Client: The target is a bacterial Activator of Hsp90 ATPase homologue 1/2-like C-terminal domain-containing protein.

Target sequence: MDNTLIIKKERQIKADTEKVWAVLTNPAEITKWLGVTATSDWRPQSEIIFAFTWDGKIYNDKGIIIQFEKEKVFSYSYWSGFSGLPDSPENYSEIEFVLDPNELGVTLKLTHSNFASETMYKHSDNNWEETLNEIKKLAEE

Starting minibinder: MSKEKFLEVARKNYEEEEDLMIKRIYELIIESGGSYFESNGYSIEETEEKDIPKIVEEILNKLLIQ

Predicted starting complex, target first:
Amino acid sequence: MDNTLIIKKERQIKADTEKVWAVLTNPAEITKWLGVTATSDWRPQSEIIFAFTWDGKIYNDKGIIIQFEKEKVFSYSYWSGFSGLPDSPENYSEIEFVLDPNELGVTLKLTHSNFASETMYKHSDNNWEETLNEIKKLAEE
Amino acid sequence: MSKEKFLEVARKNYEEEEDLMIKRIYELIIESGGSYFESNGYSIEETEEKDIPKIVEEILNKLLIQ
């Protein structure tokens, strides 16, 4: 684990915190920006499952919700079922979204840290750019 | 490139690769006789050896959703 492998990105979104929160946490919205079926009890310490299909196979990435503070913070641990690493706590990364309201709308701040491998870091860093653009687009509709 | 040369390159790249996820993509390509590569939308015939690592990374990227 290399703690210098930290992704920090942000987007200024022309929408209120209620709309941005819905895009981030409503399962139907999550499908639009992440392409998965997200399932959880939506509270701290509950499991979150990200189910998707690729090449005819079903994958269930997963994590544990860490923070779920409506319109303020959504964070969870994350393990990819394709990672090749055991489903063990040391192989989970952490993803955090912070909503920072301001006069222009909301600054959405992403932190993704605690990567188990440099390969996951590189792919996540690239993928978050496109994903954050889609979240912004959905929130501003 | 020919299927025979393509699989020869894939096996070489598999052996040299240290990343478990990238090795797994090569393994899927090798075990399928190349059809996994084509089912992901890439043409073996039209692919140059130098581009294989990039394409394997592209395939992996679709599986690493976050």

Consultant: All structures and binding effects here are computed, not measured.

Client: The first design combines I25Y, Y36T and S39D. The binder's I25 rests on target F82, while Y36 touches target D55 and S39 hydrogen-bonds to it. Is binding diminished?

Consultant: No, predicted binding is about the same, so the start remains the current lead. Y25 and T36 reach target W54, but two other contacts with it disappear, and D39 sits near the like-charged D55. Gains and losses may cancel.

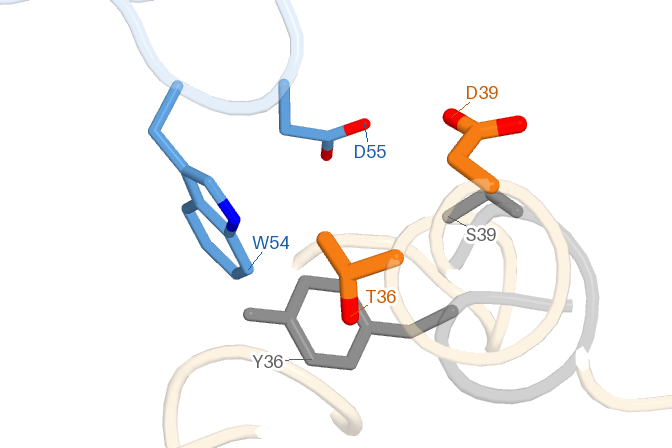
Y36T and S39D beside target W54 and D55, with old side chains gray, new ones orange and target residues blue. In every panel, a dashed line is a polar contact in that particular model; the description keeps to bonds found in a majority of the models.

Client: How would Y36A alone, removing that ring from target D55, change engagement?

Consultant: It greatly strengthens predicted engagement and becomes the current lead. A36 nestles against target W54 and D55, and both its backbone and binder S35 hydrogen-bond to D55. A smaller side chain probably lets helix 3 settle closer.

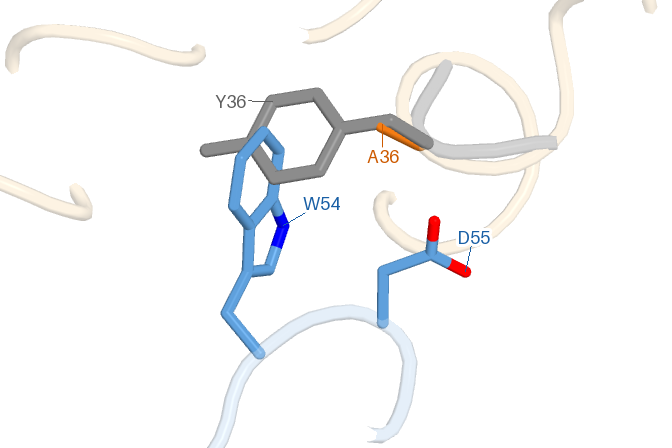
Y36A near target W54 and D55, with the old binder laid onto the new pose.

Client: In helix 2, L20 lies against target G84 and L85. Is L20E harmful or helpful?

Consultant: Harmful, the prediction suggests. E20 keeps only G84, and binder M21 loses target F82. A charge may suit this uncharged loop poorly.

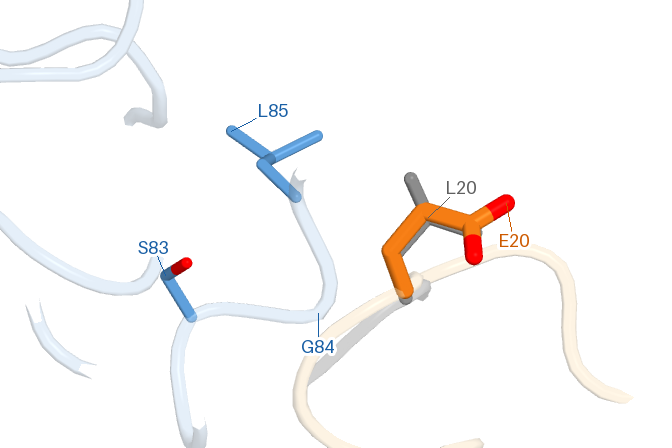
L20E beside target S83, G84 and L85.

Client: The terminal Q66 sits among target L34, Y76, Y78, I95 and W128, hydrogen-bonding to Y76. What happens with Q66I?

Consultant: Predicted binding is roughly unchanged, so Q66 stays. Isoleucine loses Y76 and some backbone hydrogen bonds, perhaps offsetting its better match to a hydrophobic pocket.

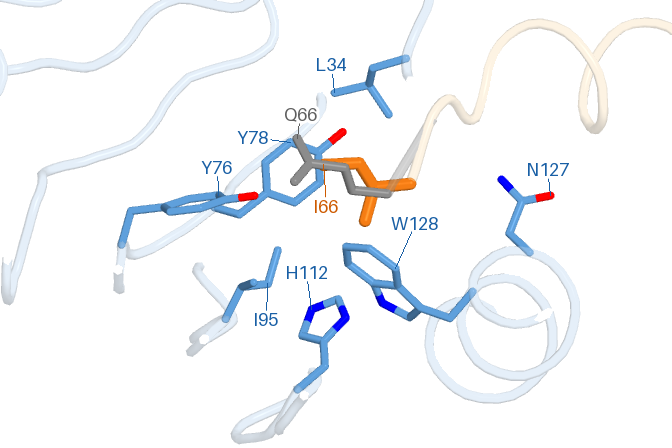
Q66I among target L34, Y76, Y78, I95 and W128.

Client: R24 grazes target F82, L64 touches target M120 and H123, and Q66 occupies that pocket. Do R24K, L64H and Q66M give better affinity?

Consultant: Yes, better predicted affinity, and all three carry forward. H64 moves to target G35 and F52 and hydrogen-bonds to the backbone of L34. M66 adds target F50, while K24 stays peripheral. Flexible methionine may fill the pocket better, but no substitution can be credited alone.

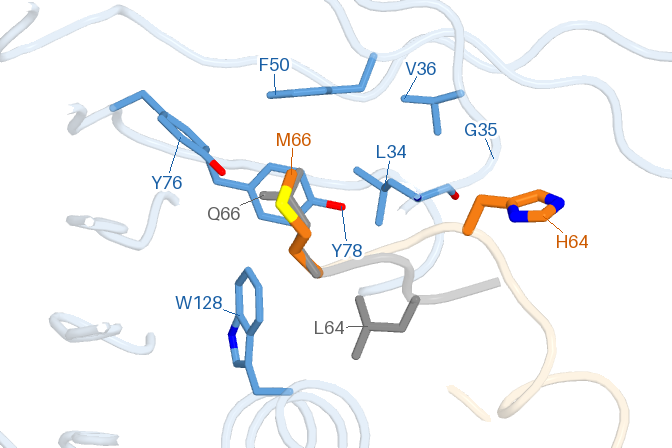
Q66M and L64H with target L34, G35, F50, Y76, Y78 and W128.

Client: L20 touches target L85, N61 skims target H123 and N127, and L63 meets target W54 and F82. True or false: L20V, N61S and L63F together loosen binding.

Consultant: True, predicted binding is far weaker. V20 loses L85, S61 makes little contact, and F63 reaches target F52 while binder H64 loses its hold there. The larger ring may displace H64, though the effects are not separated.

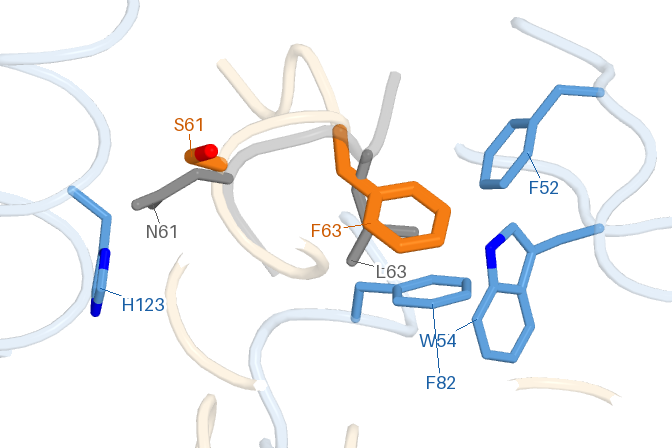
L63F and N61S near target F52, W54, F82 and H123.

Client: M21 contacts target S83, T119, M120 and H123; L28, target W54 and F82; and I65, target F52 and H123. Is binding diminished with M21Y, L28K and I65T?

Consultant: Yes, diminished in the prediction. Y21 adds F82, but K28 trades it for target Y59, and T65 has only a backbone hydrogen bond to target N127. Polar replacements probably cover this aromatic surface less well.

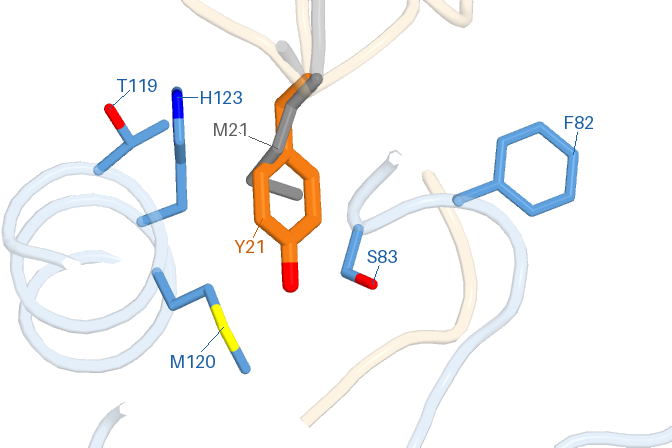
M21Y against target F82, S83, T119, M120 and H123.

Client: I59, in helix 4, leans on target W54. How would I59R change engagement?

Consultant: It weakens modelled engagement. Arginine still touches W54, but binder N40 loses that ring and H64 loses target F52. A long, charged side chain may unsettle its neighbors.

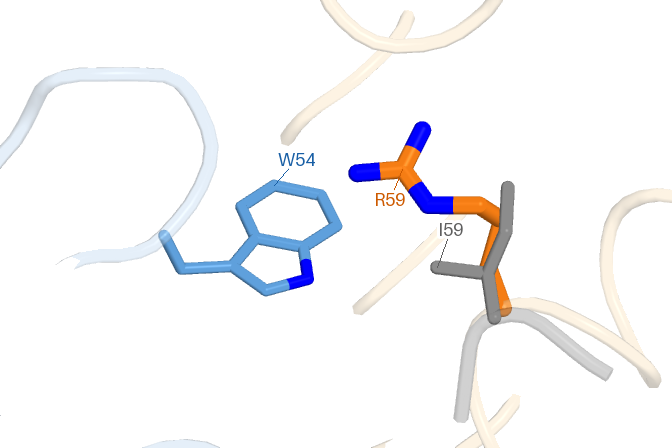
I59R beside target W54.

Client: K24 is peripheral, S39 hydrogen-bonds to target D55, and M66 fills the pocket. Is combining K24T, S39Y and M66L harmful or helpful?

Consultant: Harmful, by the prediction. T24 stays peripheral, Y39 touches target W54 and D55 without the hydrogen bond, and L66 misses target F50. Either loss could matter.

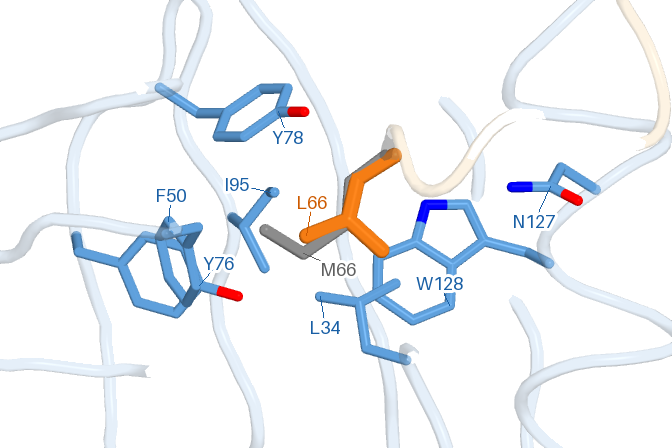
M66L among target L34, F50, Y76, Y78, I95 and W128.

Client: A36 lies against target W54 and D55, S39 bonds to D55, and L63 spans target W54 and F82. What happens with A36I, S39F and L63G?

Consultant: Predicted binding gets weaker. I36 and F39 both touch W54 and D55, but the serine's hydrogen bond is gone and G63 hardly reaches anything. Added bulk on helix 3 and lost leucine packing are both plausible causes.

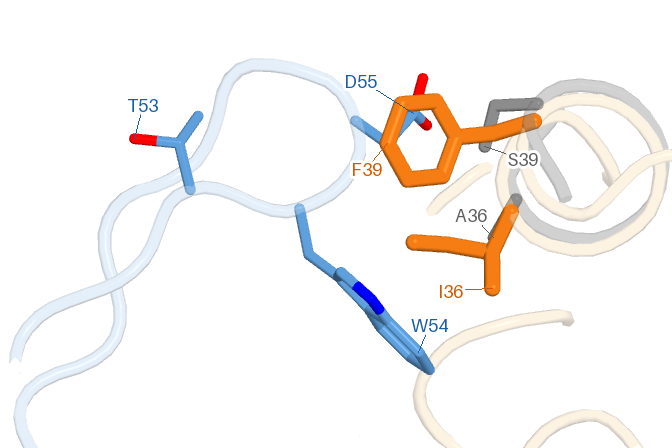
A36I and S39F beside target T53, W54 and D55.

Client: N40 touches and hydrogen-bonds to target W54. Does N40A give better affinity than the current lead has?

Consultant: Yes, computed affinity improves, making this the current lead. A40 scarcely meets W54, yet binder K24, I25 and L28 gain target F82, W54 and Y59, respectively. Trimming this residue seemingly lets helix 2 fit more closely, outweighing the lost bond.

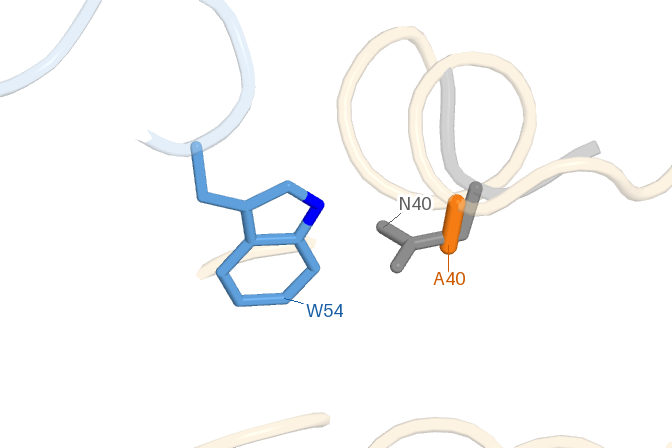
N40A beside target W54.

Client: L60, in helix 4, rests on target H123. True or false: L60P binds less tightly.

Consultant: False; predicted binding is roughly equal, and L60 stays. Proline keeps the contact, while binder D19 and N61 gain hydrogen bonds to target T119 and H123. Proline usually disrupts helices, but may be tolerated this near the end of one.

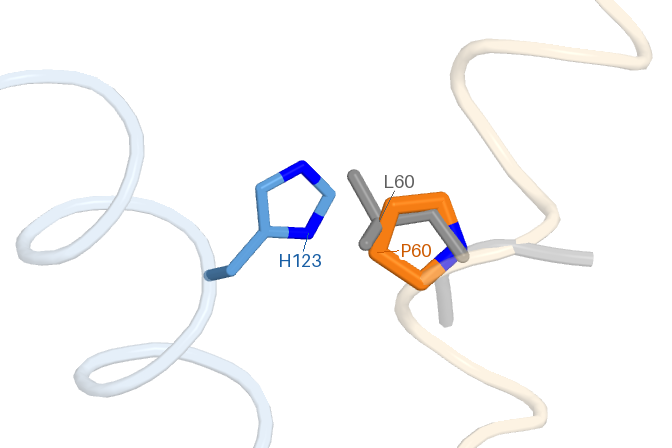
L60P beside target H123.

Client: L20 touches target G84 and L85, L28 meets target W54, Y59 and F82, and M66 holds the pocket. Is binding diminished with L20P, L28I and M66F?

Consultant: No, it is predicted to be about the same, so the current lead stands. P20 makes little contact, I28 keeps the same partners, and F66 trades target F50, Y76 and I95 for N127 and T131. The new contacts may compensate.

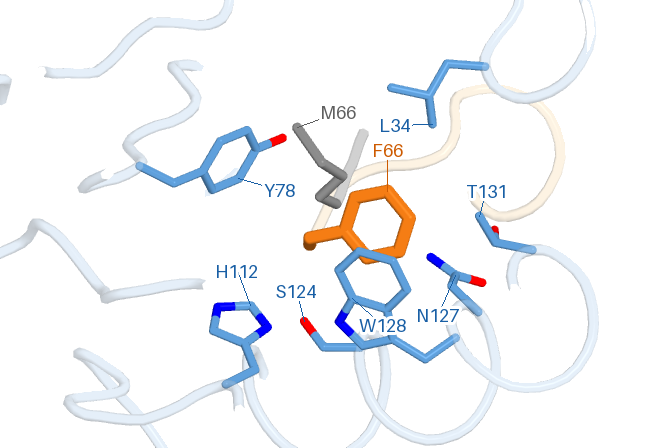
M66F among target L34, Y78, N127, W128 and T131.

Client: How would L60N, replacing the leucine on target H123, change engagement?

Consultant: It weakens predicted engagement. N60 only brushes H123, and helix 2 loses contacts with target F82, W54 and Y59, although binder H64 gains others. Since proline is tolerated, nonpolar contact with H123 seems useful.

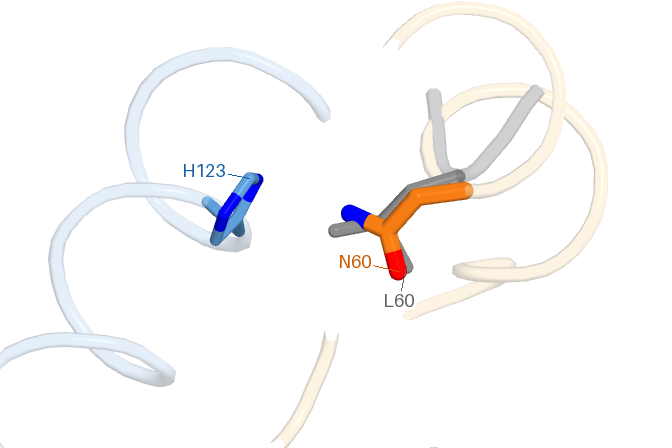
L60N beside target H123.

Client: E31, in helix 2, has no lasting target contact. Is E31V harmful or helpful?

Consultant: Neither, according to the prediction, so E31 stays. Valine finds no steady partner either, which probably explains why.

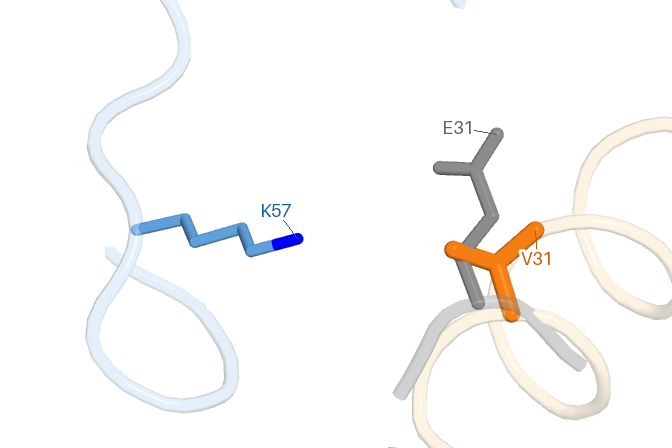
E31V with target K57.

Client: D19 touches target T119, I25 meets target W54 and F82, and A36 hugs target W54 and D55 with backbone hydrogen bonds. What happens with D19V, I25E and A36S?

Consultant: Predicted binding gets far weaker. No reliable bound arrangement emerges, so contacts cannot explain it. Burying E25's charge between aromatic rings is one possible cause.

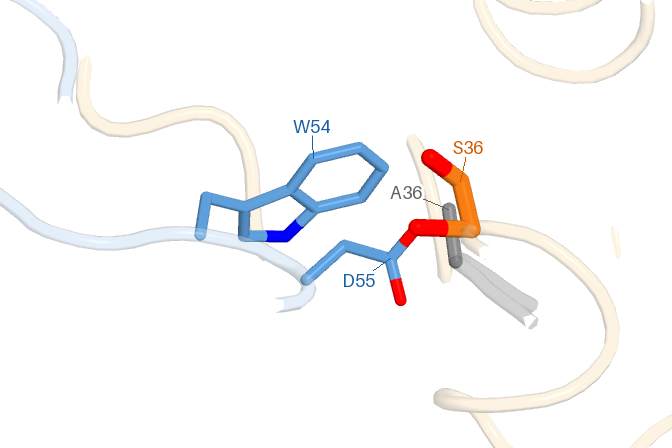
A36S near target W54 and D55.

Client: S39 hydrogen-bonds to target D55. Does S39R give better affinity?

Consultant: No, far poorer predicted affinity. Arginine forms a salt bridge with D55, but binder S35 loses its bond there, and I25 and L28 lose target W54 and Y59, respectively. Its bulk probably costs more than the charge pairing returns.

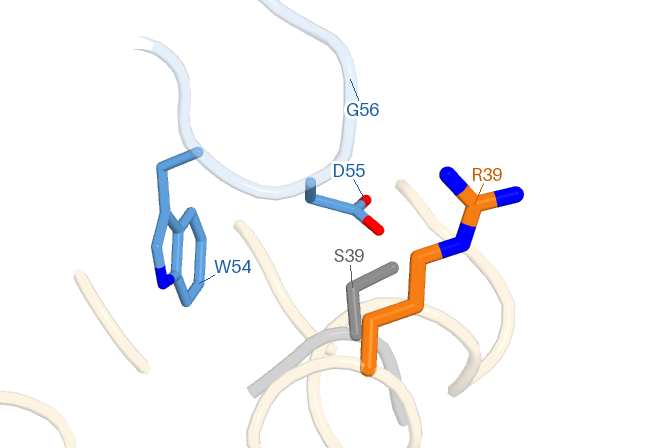
S39R beside target W54, D55 and G56.

Client: E31 has no steady partner, L60 touches target H123, and M66 fills the pocket. True or false: the design with E31D, L60F and M66L binds less tightly.

Consultant: True, as modelled. D31 stays free, F60 keeps H123, and L66 again misses target F50. Leucine's shorter reach may be responsible, but it is never tried alone.

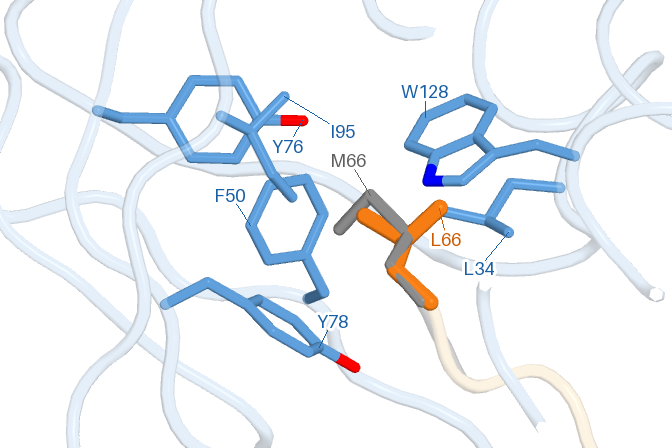
M66L with target L34, F50, Y76, Y78, I95 and W128.

Client: Which design ranks best overall?

Consultant: The one carrying R24K, Y36A, N40A, L64H and Q66M. It is predicted to bind far better than the start, with a confidently modelled interface.

Its sequence: MSKEKFLEVARKNYEEEEDLMIKKIYELIIESGGSAFESAGYSIEETEEKDIPKIVEEILNKLHIM

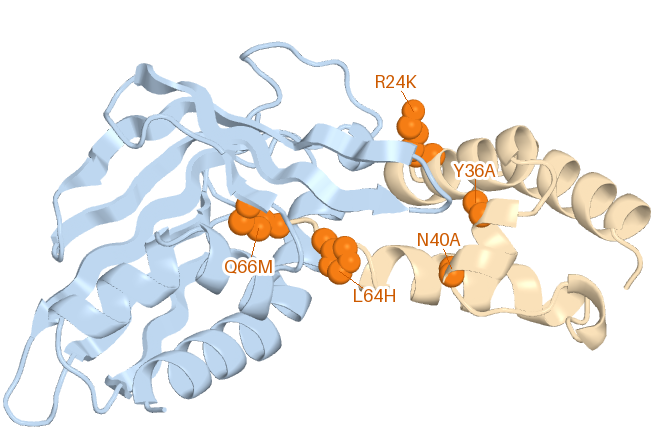
The final complex, with the target pale blue, the binder pale orange and side chains that differ from the start as orange spheres.

Client: What does this target want from a binder?

Consultant: The predictions favor hydrophobic side chains at binder positions 25, 28, 59 and 63 around target W54 and F82, with binder M21, L60 and I65 covering target H123. Helix 3 does best with small residues facing target W54 and D55: alanine at 36 and 40, each supported by a single substitution, and serine at 39.

At the binder's tail, the favored design places H64 by target L34 and F52, and M66 in the pocket reaching target F50, though their benefit is seen only in combination.

The predictions argue against bulk at 36 and 39, even for a salt bridge, and against glutamate at 20, arginine at 59 or asparagine at 60 in place of a nonpolar contact.